A proline, set between a tyrosine and a valine in a largely hydrophobic loop, marks the site where a nanobody meets its target, a FERM domain-containing protein from Entamoeba. Every structure and binding outcome here is computed, and none has been checked by experiment.

The target sequence is: MTKVVTMRIRFPKTYPVIYKTLRVDGELTVKASIEFIAEALHMPPEDGIGLYLPSAKKWLDNGTTLATYQEDIGEEDNVEYKYLNGKDEEEEEGNKKKKSGGCIFL

The starting nanobody, our first working design, is: QVQLQESGGGLVQAGGSLRLSCTTSGFTFSLNIISWFRQAPGEEREFVGRIDLIDGKIRYADSVKGRFTISRDNAKNTFYLQMNSLKTEDTAVYYCAAFDMVTQDVYWGQGTQVTVSS

Folding the sequences together gives this model.
């Protein structure tokens, strides 16, 4: 039986979607999972996108199956679908911002 | 269902201005963002700007910042994209999109063509 990995996914600020919960075939590689997610948004996949686990501070390896990370993903509130180089990560004007150890672009 | 309809596209000379409208209808209670995207032939759809309906914050792509302005009408069901200082590279089909925070779905309009001639 194919394992299903359920993830609440958060997207870049230049996307039309803020978050979406998806059930993804765990036999897909992380790379193929990124393509599946883009298709679910009706958007072409972009180069330079990865999946990131913010609590574990861990990027998922593109060549590894998604199911390999199922325990790690289960410990996250959200999985981040974001640019590997941190593109478009910047402080939003007017929002109260919690202190964070993450990368910030201006 | 949320429905979106763009209007206001057309032919304009470089340096000119054009205002696009996006009218929302249907069940709009849980809409969280209205976004503008554009797509030129043979290209991927490109972010132009968005307005957050909860806090009113507006964000623009760098390529249009200072030239394009997003606003909302008093009835709060029509959103505008004011495009000034237009360039030939602004030629595209322009789409509006709405994110519904309850369904977690994005709803797209049908698009309106903008053509900027030199």
């Amino acid at each position: 039986m194919t394992k299903v990995v359920t993830m609440r996914i958060r997207f870049p600020k230049t996307y039309p979607v803020i978050y979406k919960t998806l059930r993804v075939d765990g036999e897909l590689t992380v790379k193929a999972s990124i393509e599946f997610i883009a298709e679910a948004l009706h958007m072409p996949p972009e180069d330079g996108i990865g999946l990131y686990l913010p609590s574990a501070k861990k990027w998922l390896d593109n060549g590894t199956t998604l199911a390999t990370y199922q325990e790690d993903i289960g410990e996250e509130d959200n999985v981040e679908y974001k640019y590997l180089n941190g593109k478009d990560e910047e402080e939003e004007e007017g929002n109260k911002k919690k202190k964070s150890g993450g990368c910030i672009f201006l | 269902q949320v429905q979106l309809q763009e209007s206001g596209g057309g032919l304009v000379q470089a340096g000119g201005s054009l205002r696009l409208s996006c009218t929302t209808s249907g069940f709009t209670f849980s809409l969280n963002i209205i976004s503008w995207f554009r797509q030129a032939p043979g290209e991927e759809r490109e972010f132009v700007g968005r307005i957050d309906l909860i806090d009113g914050k507006i964000r623009y792509a760098d390529s249009v910042k200072g030239r394009f302005t997003i606003s909302r009408d008093n009835a709060k069901n029509t959103f505008y994209l004011q495009m000034n200082s237009l360039k030939t590279e602004d030629t595209a089909v322009y789409y509006c999109a709405a994110f519904d925070m309850v369904t977690q779905d994005v709803y797209w309009g049908q698009g309106t063509q903008v053509t900027v001639s030199s």

Numbering runs sequentially along each chain, not by an antibody scheme. Substitutions are always in the nanobody, and the residues they touch are the target's.

What happens if we change Asn32 to Tyr, Asp55 to Pro, Asp105 to Leu and Val106 to Pro? Asn32 rests on target Ile18, Asp55 grazes Asn95, Asp105 forms a salt bridge with Lys20, and Val106 covers Pro16 and Val17. Predicted binding stays about level, so the working design stands. The pose shifts, and a new salt bridge from nanobody Glu44 to target Lys87 may offset the one lost.

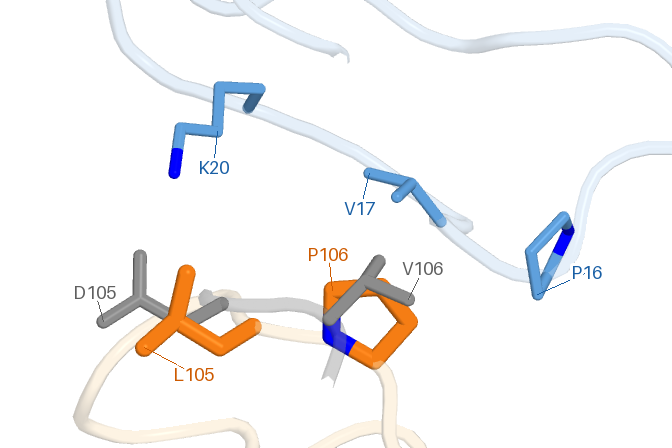
Val106 to Pro and Asp105 to Leu near target Pro16, Val17 and Lys20, with old side chains gray, new ones orange and target residues blue. These views use one predicted model apiece and draw its polar contacts as dashes; the text follows the consensus of the predictions, so the two can differ.

What about Ile33 to Leu, where CDR1 lies against target Ile18? This is predicted to improve binding, and we keep it. In a shifted pose, leucine reaches Pro16 as well, which suggests that its differently branched shape fits the loop better.

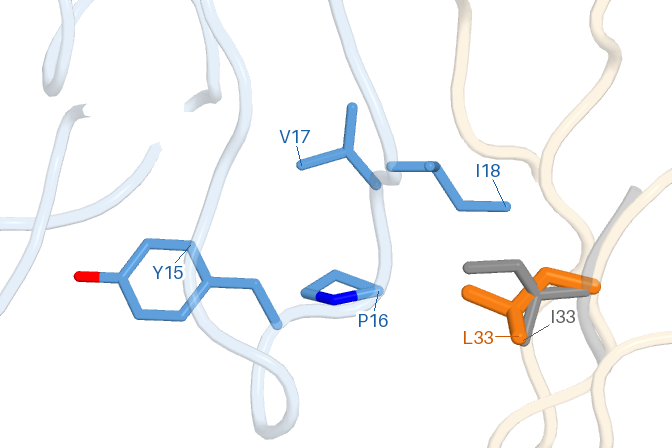
Ile33 to Leu near target Pro16 and Ile18, with the old binder laid onto the new pose.

How does a mutant fare with Phe29 to Ser in CDR1, plus Met101 to Phe, Gln104 to Glu and Val106 to Leu in CDR3? Phe29 has no lasting contact, Met101 grazes target Tyr19, Gln104 lies along Tyr19, Lys20 and Thr21, and Val106 covers Pro16 and Val17.

It is expected to be a stronger binder and becomes the working design. The Phe101 backbone hydrogen-bonds to Tyr19, Glu104 adds a hydrogen bond to Thr21, and Leu106 reaches Leu41. Framework Phe37 and Trp108 also engage the target from Leu41 to Met43. The broader interface probably outweighs the loss of Asp105's salt bridge, though no single substitution can take the credit.

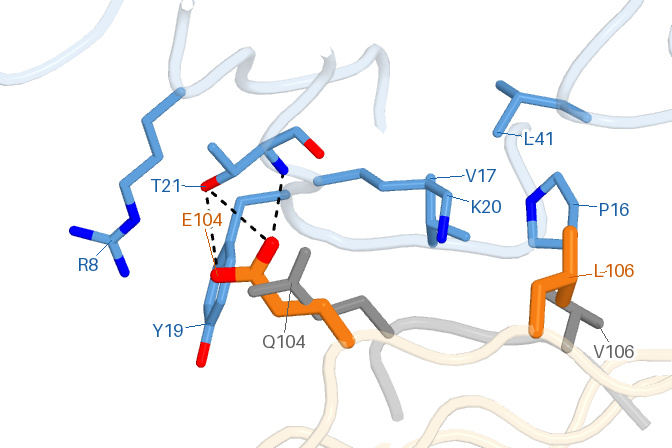
Gln104 to Glu and Val106 to Leu near target Pro16, Val17, Thr21 and Leu41.

What follows from Leu33 to Lys, Arg59 to Lys, Phe101 to Tyr and Leu106 to Gly? Both leucines now cover target Pro16 and Val17, Arg59 in CDR2 leans on Lys13, and Phe101 bonds to Tyr19. The set is predicted to impair binding severely, leaving no reliable pose. Replacing two hydrophobic contacts with a charge and a gap is a plausible cause.

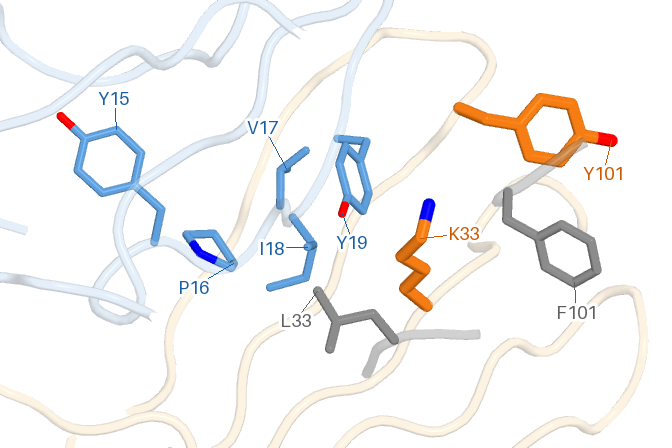
Leu33 to Lys and Phe101 to Tyr beside the target stretch from Tyr15 to Tyr19.

And Leu33 to Tyr, Asp52 to Met, Phe99 to Val and Phe101 to Trp? Besides the contacts just described, Asp52 brushes target Ile18, and Phe99 in CDR3 spans Val17, Ile18 and Tyr19. We expect a far weaker binder. The mutant cannot be placed with confidence, perhaps because several side chains facing one short stretch change size together.

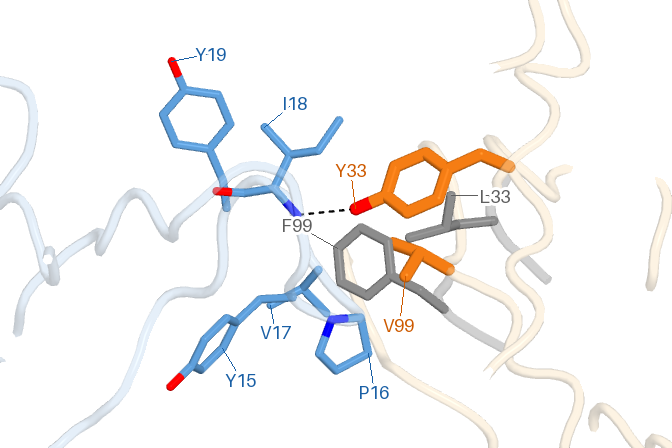
Leu33 to Tyr and Phe99 to Val beside the target stretch from Tyr15 to Tyr19.

Does Asn32 to Glu matter, when the asparagine only skims target Ile18? It is predicted to boost binding and is carried forward. Glutamate settles against Ile18, probably using its longer carbon stem, while Leu33 gives up its contact with Pro16.

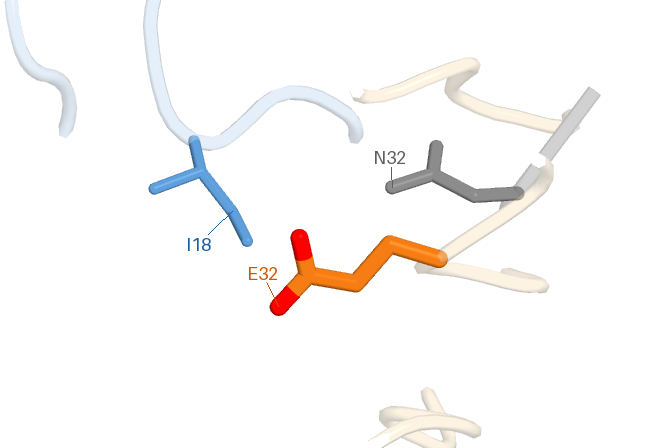
Asn32 to Glu beside target Ile18.

What if Glu32 goes to Val and Phe99 to Tyr, both at positions touching target Ile18? The pair is predicted to diminish binding sharply. Tyr99 hydrogen-bonds to the Tyr19 backbone but no longer packs against that residue, and Val32 loses touch. The bonds from Phe101 to Tyr19 and from Glu104 to the Thr21 side chain also disappear, so the losses seem to outweigh the gain.

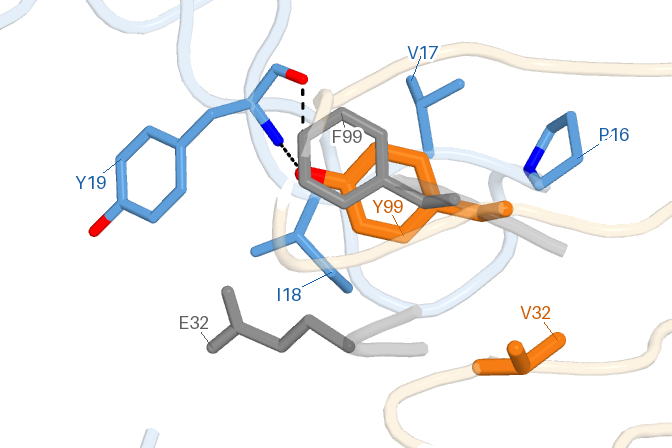
Phe99 to Tyr and Glu32 to Val near target Val17, Ile18 and Tyr19.

What does Val102 to Ser do, at a CDR3 position with no stable target contact? Predicted binding is essentially unchanged, and valine stays. Serine finds no partner either, which likely explains the indifference.

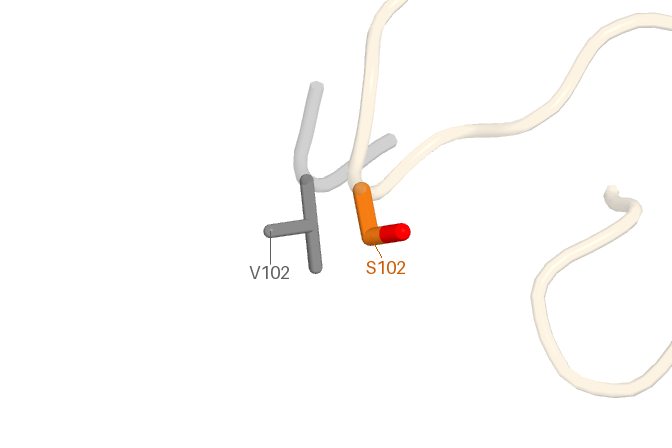
Val102 to Ser, with no target residue near enough to draw.

How about Lys57 to Met, at a similarly unengaged position in CDR2? Expected binding is much the same, so lysine remains. Methionine brushes target Glu92 and Lys96, apparently too lightly to matter.

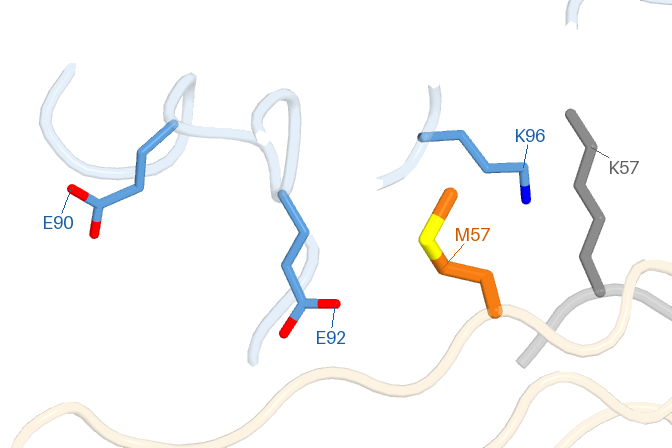
Lys57 to Met near target Glu90, Glu92 and Lys96.

Where do Glu32 to Tyr, Ile58 to Val, Arg59 to Tyr and Phe99 to Ala take us? Glu32 touches target Ile18, Ile58 nothing consistently, Arg59 touches Lys13, and Phe99 spans Val17 to Tyr19. The mutant is predicted to bind about as well and is not adopted. Ala99 retains only Val17 and Tyr59 keeps Lys13, while Tyr32 lies against Ile18 and bonds to its backbone, possibly compensating for the missing ring.

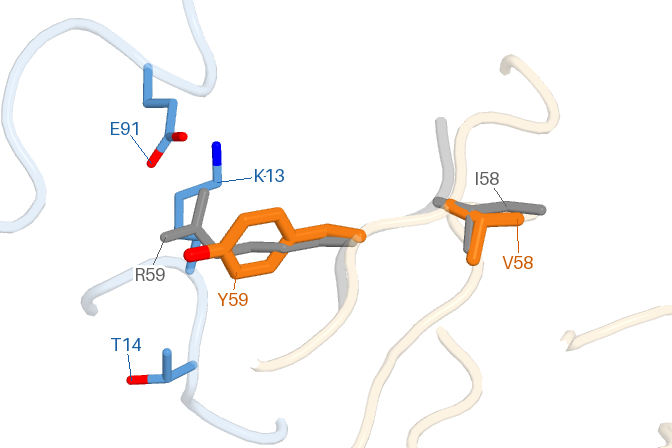
Arg59 to Tyr and Ile58 to Val near target Lys13, Thr14 and Glu91, with the old binder laid onto the new pose.

What, then, of Lys57 to Ser with Phe99 to Leu, changing one idle residue and the ring over target Val17 to Tyr19? This is expected to be a much weaker binder, with no dependable pose. Losing the ring without a tyrosine at 32 may be responsible, but neither substitution is tested alone.

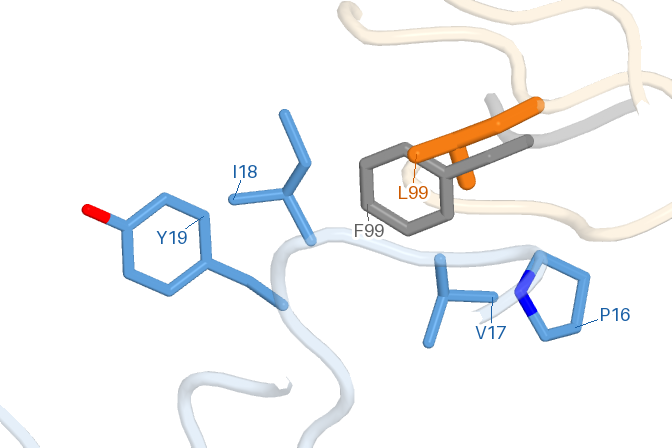
Phe99 to Leu near target Val17, Ile18 and Tyr19.

What comes of Ile58 to Asn, Arg59 to Tyr, Ala97 to Val and Glu104 to Arg? Ile58 is unengaged, Arg59 meets target Lys13, Ala97 grazes Pro16, and Glu104 hydrogen-bonds to Lys20 and Thr21. Together they are predicted to impair binding greatly. No trustworthy pose emerges, and a positive charge beside Lys20 is one suspect.

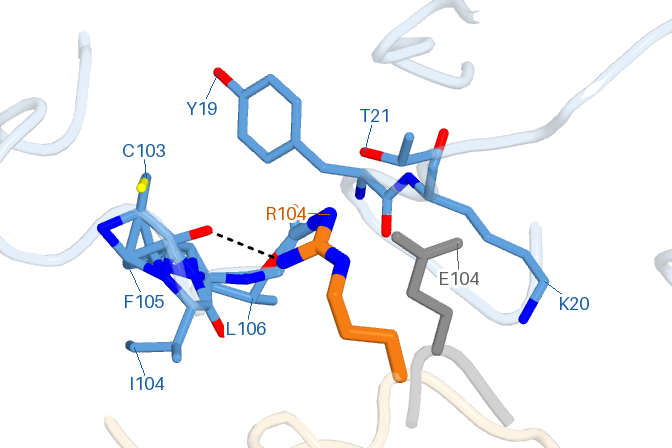
Glu104 to Arg near target Tyr19, Lys20 and Thr21.

How do Leu33 to Val and Glu104 to His compare, given that Leu33 now covers target Val17 and Ile18 and Glu104 follows the strand from Tyr19 to Thr21? A far weaker binder is expected, and its placement is uncertain. Valine may fall short of the loop, and histidine may fit the strand poorly.

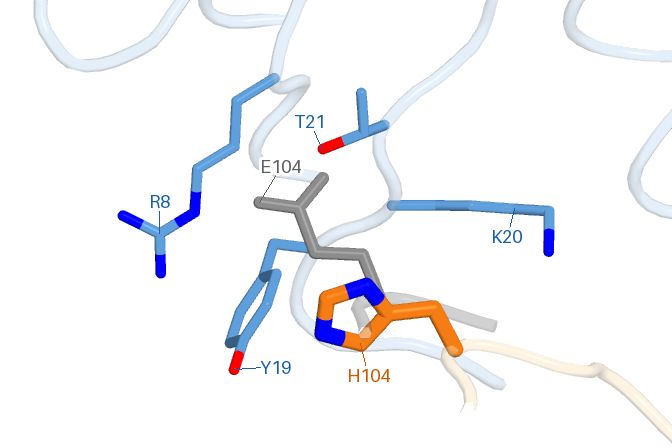
Glu104 to His near target Arg8, Tyr19, Lys20 and Thr21.

What about Glu32 to Arg, Leu33 to Phe, Arg59 to Leu and Asp105 to Tyr? The first two positions touch target Ile18, Arg59 meets Lys13, and Asp105 skims Lys20. The combination is predicted to diminish binding steeply. All but Tyr105 make contact, yet nanobody Ser35 leaves Pro16, and Arg50 loses its Lys13 packing and its bond to the Tyr15 backbone. The bulkier Phe33 may be crowding these neighbors.

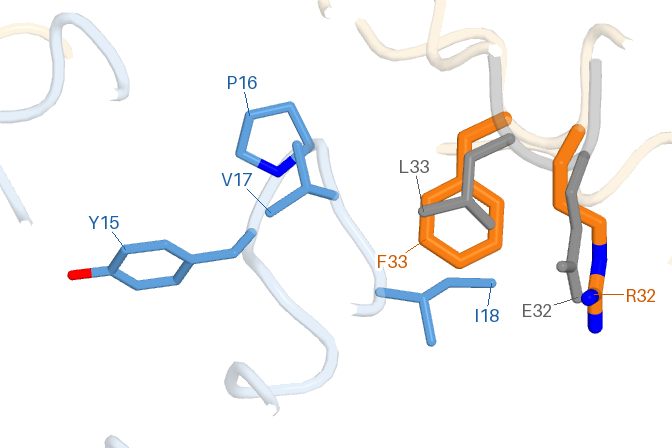
Leu33 to Phe and Glu32 to Arg beside the target stretch from Tyr15 to Ile18.

What happens with Arg59 to Trp, Phe99 to Glu, Phe101 to Ile and Glu104 to Lys, where the first touches target Lys13 and the others line Val17 to Thr21? We expect a much weaker binder. There is no credible pose to inspect, but a carboxylate on hydrophobic surface and a lysine beside Lys20 are both likely costs.

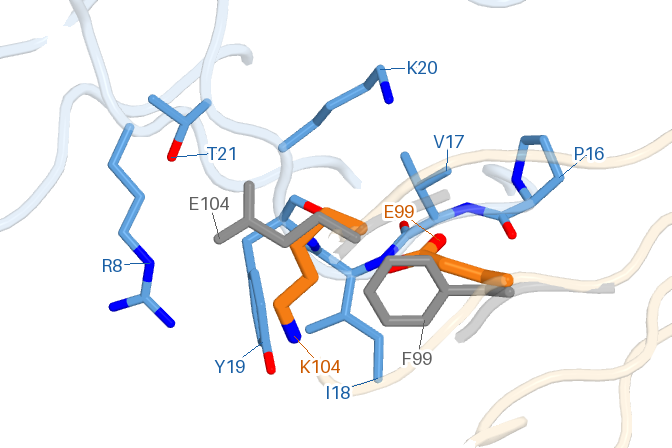
Glu104 to Lys and Phe99 to Glu near target Val17 to Thr21, with the mutant laid onto the earlier pose.

And Leu33 to His, Ser35 to Arg, Arg50 to Tyr and Glu104 to Ile? Leu33 and Ser35 cover target Pro16 to Ile18, Arg50 bonds to the backbone of Lys13 and Tyr15, and Glu104 holds the strand. This mutant is predicted to impair binding heavily and finds no convincing pose. Crowding at Pro16 and lost side-chain hydrogen bonds could both contribute.

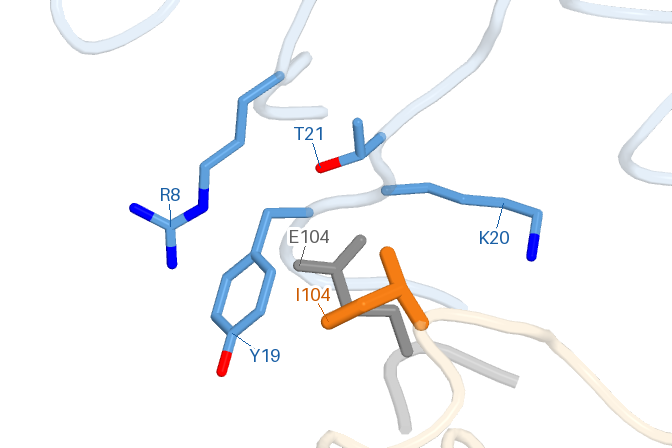
Glu104 to Ile near target Tyr19, Lys20 and Thr21, with the mutant laid onto the earlier pose.

What do Thr28 to Ile and Phe99 to Trp bring, when Thr28 has no regular partner and Phe99 spans target Val17 to Tyr19? They are predicted to improve binding, and both are kept. Trp99 preserves that packing and adds a hydrogen bond to the Tyr19 backbone. Ile28 stays out of contact, making tryptophan the likelier contributor, although the two are never separated.

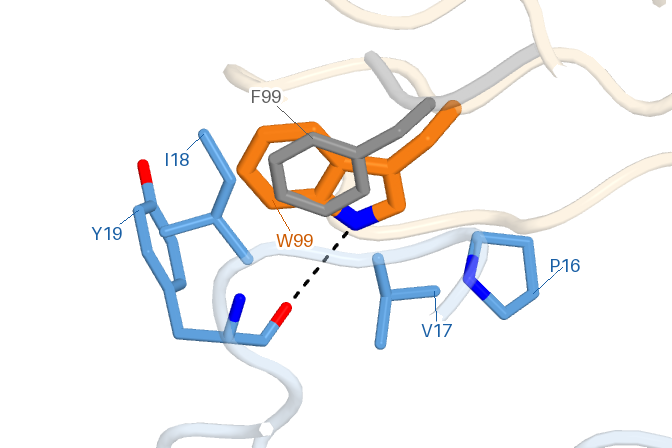
Phe99 to Trp near target Val17, Ile18 and Tyr19.

This mutant is the best overall and is expected to be a far stronger binder than the start, with a confidently modelled interface. It carries Thr28 to Ile, Phe29 to Ser, Asn32 to Glu, Ile33 to Leu, Phe99 to Trp, Met101 to Phe, Gln104 to Glu and Val106 to Leu.

Its sequence is: QVQLQESGGGLVQAGGSLRLSCTTSGFISSLELISWFRQAPGEEREFVGRIDLIDGKIRYADSVKGRFTISRDNAKNTFYLQMNSLKTEDTAVYYCAAWDFVTEDLYWGQGTQVTVSS

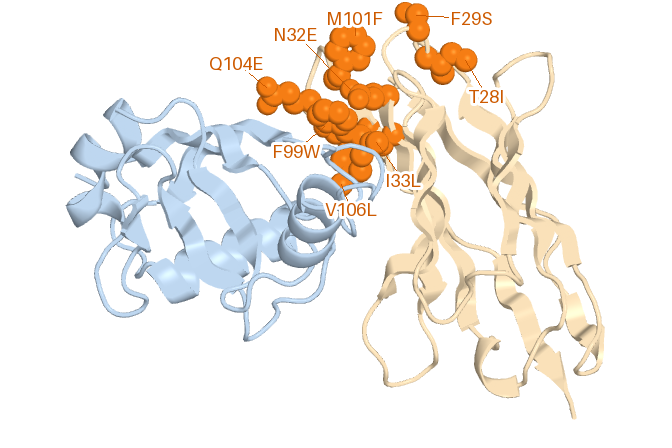
The final complex, with the target pale blue, the nanobody pale orange and side chains that differ from the start as orange spheres.

So what does this target want? The predictions favor hydrophobic cover from target Pro16 to Tyr19, supplied by leucines at nanobody positions 33 and 106 and tryptophan at 99, with framework Phe37 and Trp108 extending it to Met43. Around that core they favor hydrogen bonds: Arg50 to the loop backbone, the backbone of 101 to Tyr19, and Glu104 to Lys20 and Thr21. Glutamate is also preferred to asparagine at 32, although its Ile18 contact does not persist in the final model.

The changes tried at 57 and 102 alone make little predicted difference. The models argue against polar or aromatic residues at 33, glycine at 106, a charge at 99, and basic or hydrophobic replacements for Glu104, though each of these warnings comes from mutants with several substitutions.